The chemical problem at this site was to satisfy acidic, neutral polar and hydrophobic groups on one surface, spread over helices, strands and a loop. The target was an antibiotic biosynthesis monooxygenase from Streptomyces, possibly a single domain of it, and the binder was a nanobody. All structures were computed, and effects on binding were predicted from a model's score for the interface rather than measured.

Target sequence: MEFIQIIDYETTQPEAVQALGERFRKEQEGVPGGPSRVMWLHDRDNPDRYVTLLEFPSYEEAMANSGRPEVQEFAARMTELCSREPVFSNCDLRERMER

Starting nanobody, numbered sequentially rather than by an antibody scheme: QVQLQESGGGLVQPGGSLRLSCAASGSTSIFAEMGWYRQVPGKERELVATILRTGTTNFADSARGRFTISRGNAKNTVYLQMNNLKPEDTAVYYCWSIPESNPWRGTWGQGTQVTVSS

Here is the predicted structure of the unmutated complex.
């Protein structure tokens, strides 16, 4: 079942977050096992709050991805840029509708 | 904070077997992944085997066929059965875990030495 990992965090350094993400995505070009889609959202009502949505083919692929050493290194650097511990939501995709 | 405690390492002759065990303490977390990496001095840690809470396993090529991995979810334990050990398997073996509630917070054990020598 398709899986959505939702990462809810706060940062006062969004440009550093963006730069870190761009660098990581370049390093991961052609590497299998990463998310199939990534959306980066900024909360209009809380200026420091951001949400990243990661799509994976399954829960198993998402958790195996998180276990890769290079993803853990990226995660450590991201956590350093957060003003609080990120909050994770582990969701099965029940329905997708498109117009 | 999660603490991982390894046991079962030691000295064994080529062709022998060892069973490594690791228990997570200090938390009642659900662990999405547990597993084993190893490190030879002067080299980076390398994957040996991992197992997801769902039972899905992943093995390095060097371990496939000789090693098996299992976990006890109720006790947050992971086991590595190593058979037909070779001198090339000599390394420090580290337990590894990722909590499901924050997969960014992977944790390593202190390591247990495995030495395969006649």

Round 1 combined T56R in CDR2 with I98N in CDR3, and the pair was superior by the score. T56 had only grazed target E60, whereas R56 packed against it and formed salt bridges with target E60 and E61. Position 98 traded packing on target G67 for light contact with target S66, G67 and Q72. Both side chains plausibly suited their polar surroundings, but this round could not separate their effects. The double variant became the baseline.

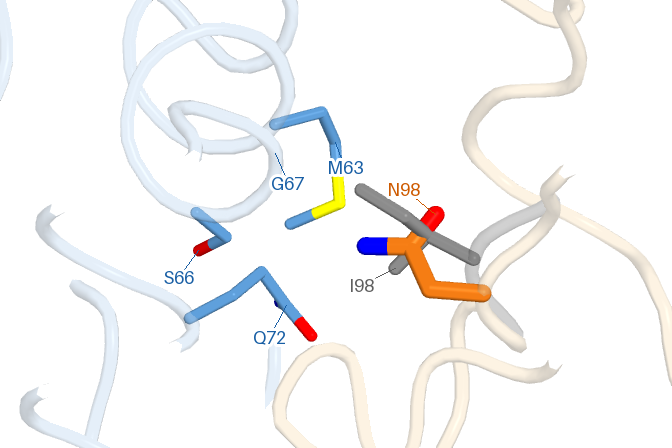
I98N near target M63, S66, G67 and Q72, with the old side chain gray, the new one orange and target residues blue. Only one of the repeated predictions is pictured each time, with dashes for its possible hydrogen bonds; the text counts only contacts that most of the models share.

In round 2, E100Q in CDR3 was far inferior by the score. E100 had packed on and hydrogen-bonded to target Y59, while its backbone bonded to target N90. The variant could not be placed reliably. Glutamine has nearly the same shape, so the carboxylate itself probably mattered.

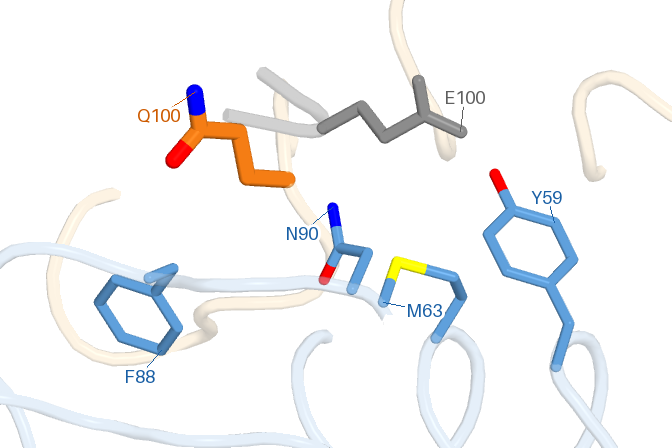
E100Q, overlaid on the earlier pose, with target Y59, M63, F88 and N90.

Round 3 paired W96R with S101D, both in CDR3, and gave an inferior design. W96 had covered target G67 and Q72; arginine hydrogen-bonded to Q72 but lost the packing on G67. Position 101 only brushed target F88 either way. Loss of the broad indole face was a plausible cause, though the added aspartate could also have contributed.

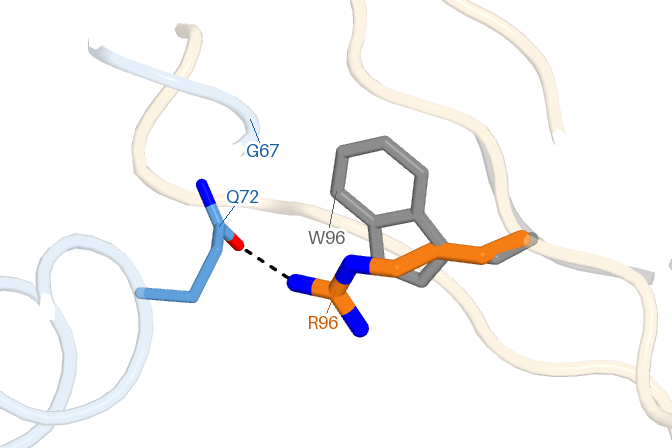
W96R beside target G67 and Q72.

T54N in CDR2 and P103N in CDR3, tested together in round 4, were far inferior by the score. T54 had hydrogen-bonded to target E60, and P103 had rested on target M63, S66 and F88, with a backbone bond to target Q72. No dependable pose emerged. Removing proline may have loosened the loop, but neither substitution was isolated.

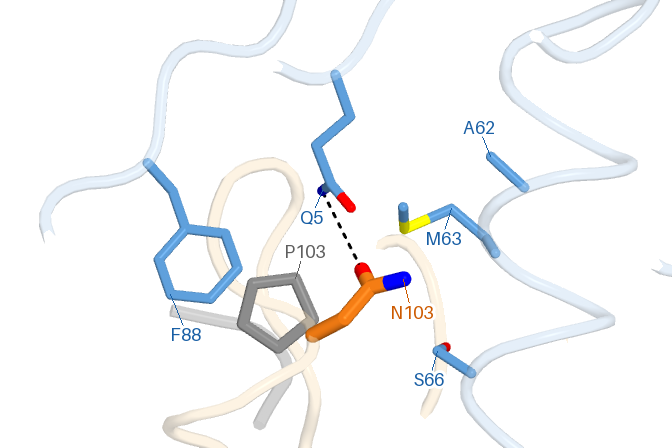
P103N among target Q5, A62, M63, S66 and F88.

Round 5 introduced N102I and R105T into CDR3, with a far inferior result. N102 had hydrogen-bonded to target E85 and packed on target F88, while R105 had formed a salt bridge with E85. The variant's placement was uncertain, perhaps because this loop carboxylate lost both partners at once.

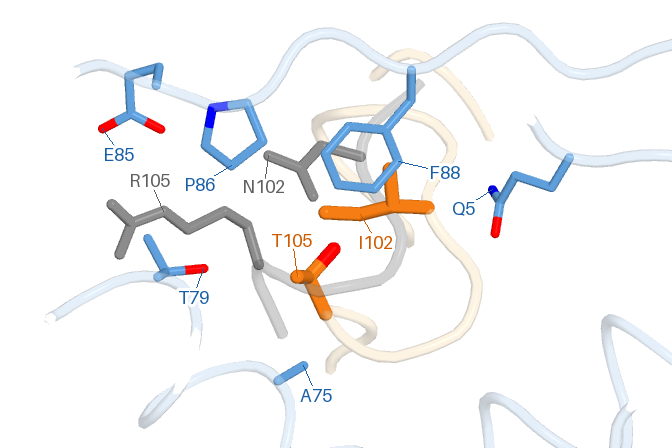
N102I and R105T with target Q5, A75, T79, E85, P86 and F88.

By the score, E33V in CDR1 was superior in round 6. The glutamate had made only marginal contact with target M63 and G67, whereas valine packed on G67. Binder Y37 gained hydrogen bonds to target Q72 and the G67 backbone, and binder N98 gained one to target S66, although binder P103 lost several contacts. A compact, uncharged side chain probably let this face settle against the target. V33 joined the baseline.

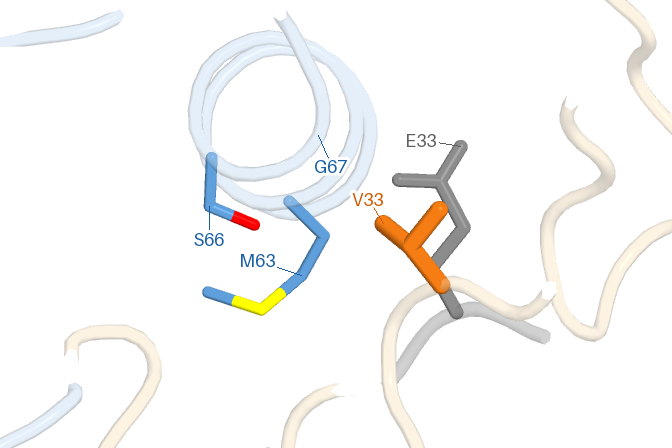
E33V next to target M63, S66 and G67.

Round 7 tried V33A with N98I, which proved far inferior to that baseline. Alanine kept no stable contact where valine had met target G67, and isoleucine packed on target M63 instead of bonding to target S66. Binder Y37 and T54 also lost hydrogen bonds to target Q72 and E60, respectively. New backbone bonds from CDR3 to Q72 apparently did not compensate.

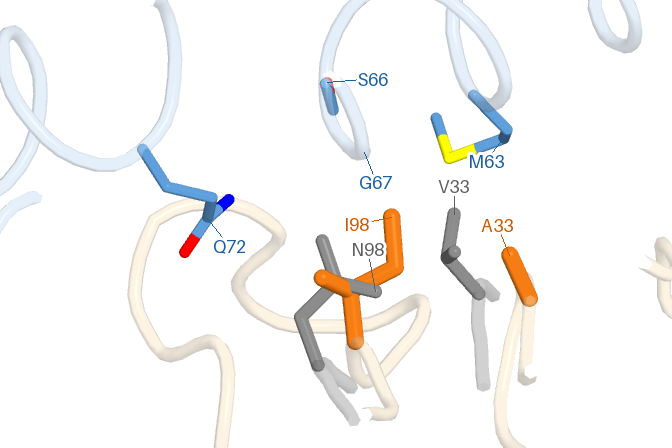
N98I and V33A with target M63, S66, G67 and Q72.

For round 8, the substitutions were N102G and R105K, and the design was far inferior by the score. Both original residues had engaged target E85, and the variant had no trustworthy pose. Lysine preserved the positive charge, so charge alone seemed insufficient when the neighboring amide was also removed.

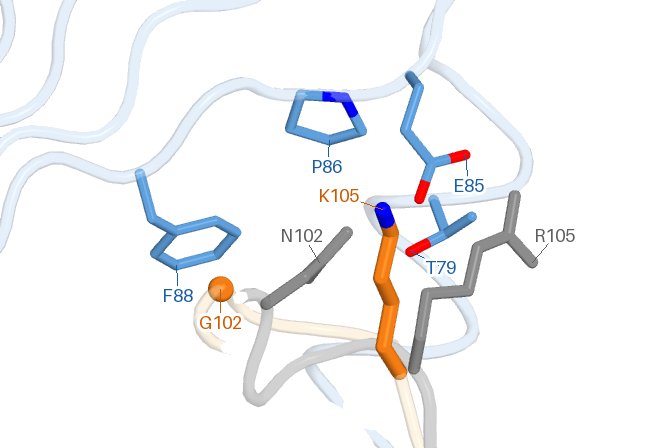
N102G and R105K, overlaid on the earlier pose, with target T79, E85, P86 and F88.

N98I alone, in round 9, was inferior. Isoleucine packed on target S66 but could not replace the hydrogen bond to it, and binder Y37 lost its bonds to target G67 and Q72. Asparagine thus appeared to support a small polar network. The larger decline in round 7 suggested that V33A had carried a cost of its own.

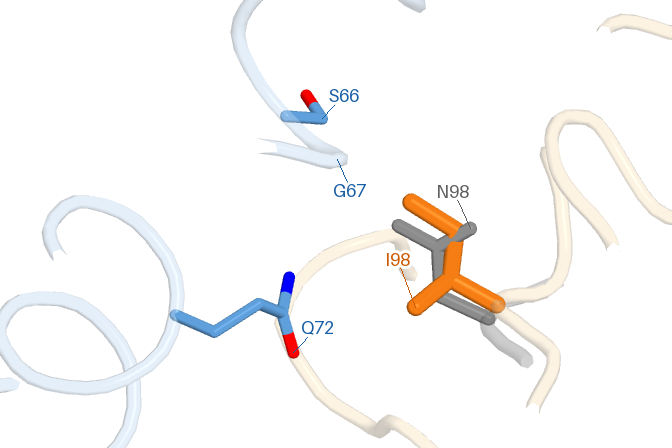
N98I beside target S66, G67 and Q72.

Round 10 changed CDR3 with W104G and R105S, yielding a far inferior design. W104 had occupied a hydrophobic patch formed by target I7, A75, M78, P86 and F88, next to the salt bridge from R105 to target E85. The small replacements could supply neither bulk nor charge, which probably explained why no convincing pose was found.

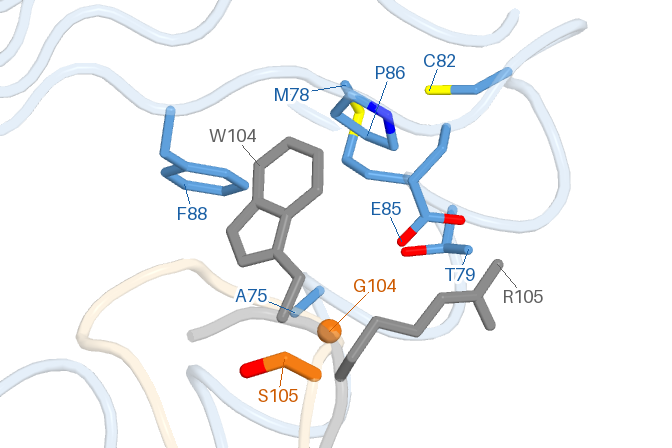
W104G and R105S, overlaid on the earlier pose, with target A75, M78, T79, C82, E85, P86 and F88.

In round 11, the score placed A32R in CDR1 far below the baseline. Alanine had sat against target M63, and the arginine variant could not be positioned with confidence. A long, charged side chain was probably too much for this close, nonpolar contact.

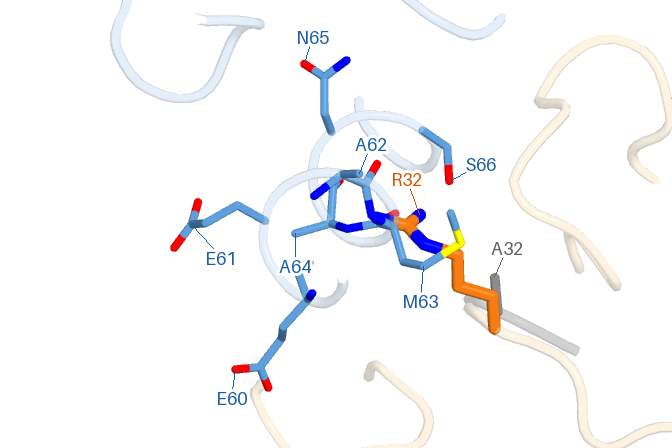
A32R, overlaid on the earlier pose, with target residues E60 through S66.

Round 12 tested G106F in CDR3, which was superior by the score. Glycine had made no lasting contact in the baseline, whereas phenylalanine packed on target Q72, as binder Y37 and W108 now did too. Binder V33 shifted from target G67 to M63. Enclosing the glutamine with aromatic rings probably added useful buried surface, and F106 was carried forward.

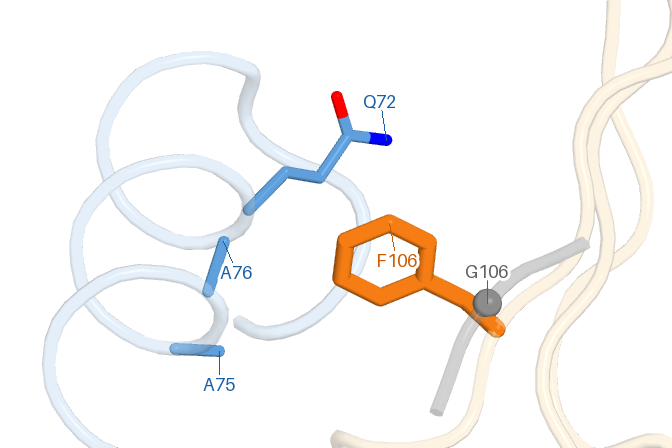
G106F near target Q72, A75 and A76.

The round 13 pair, L52A in CDR2 and S101D in CDR3, was far inferior. Leucine had spanned target E60, M63 and A64, but alanine held none of them, and binder Y37 lost its bond to the target G67 backbone. D101 only skimmed target F88 and N90. Lost helix packing was a likely cause, although S101D, shared with round 3, was never tested alone.

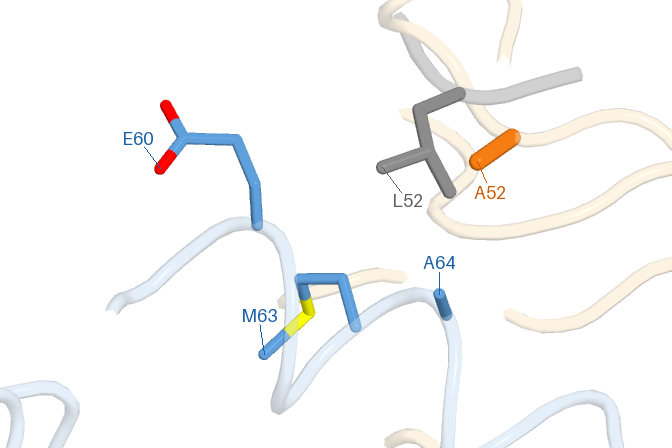
L52A facing target E60, M63 and A64.

W104Y, the substitution in round 14, was far inferior by the score. Tyrosine kept target A75 and F88, reached target S66 and V71, and hydrogen-bonded to target Q5, but gave up target I7, M78 and P86. Binder N102 also lost its bond to target E85. The patch seemed to need the larger indole rather than simply an aromatic ring.

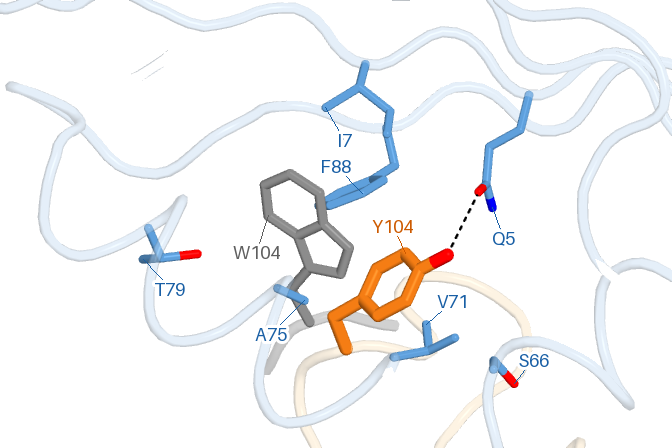
W104Y among target Q5, I7, S66, V71, A75, T79 and F88.

Round 15 examined P103L, and the outcome was far inferior. Proline had packed on target F88, while the leucine variant lacked a reliable pose. Since leucine is also hydrophobic, proline's compact shape or its restraint of the backbone probably mattered, consistent with round 4.

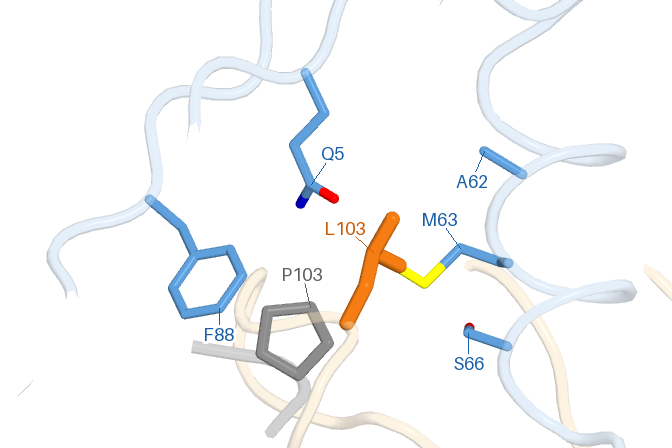
P103L with target Q5, A62, M63, S66 and F88.

In round 16, the reversion R56T was about equal to the baseline by the score. A hydrogen bond from threonine to target E60 replaced the salt bridges to target E60 and E61. Those bridges therefore seemed dispensable here, hinting that I98N had been the more useful substitution in round 1. The baseline kept R56.

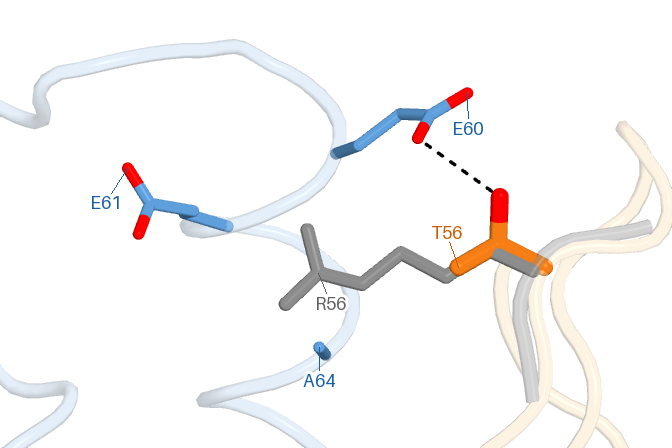
R56T near target E60, E61 and A64.

The best design came from round 12 and carried E33V, T56R, I98N and G106F. It was far superior to the start by the score, with a confidently predicted interface.

Its sequence: QVQLQESGGGLVQPGGSLRLSCAASGSTSIFAVMGWYRQVPGKERELVATILRTGRTNFADSARGRFTISRGNAKNTVYLQMNNLKPEDTAVYYCWSNPESNPWRFTWGQGTQVTVSS

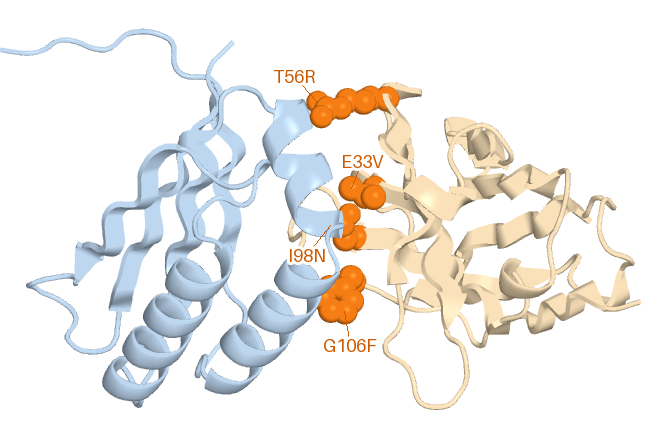
The final complex, with the target pale blue, the binder pale orange and side chains that differ from the start as orange spheres.

For this target, the predictions favored a CDR3 with tryptophan at 104 in the hydrophobic patch, proline at 103 against target F88, and glutamate at 100 beside target Y59. Along the target's M63 to Q72 stretch, they favored small A32, nonpolar V33, hydrogen bonding from Y37 and N98, and aromatic packing from F106. Support for binder L52, T54 and W96, and for N102 and R105 at target E85, came only from paired substitutions. Position 56 accepted arginine or threonine. The predictions disfavored a bulky charge at 32, glutamate at 33, isoleucine at 98, loss of proline at 103, and even conservative replacements at 100 and 104.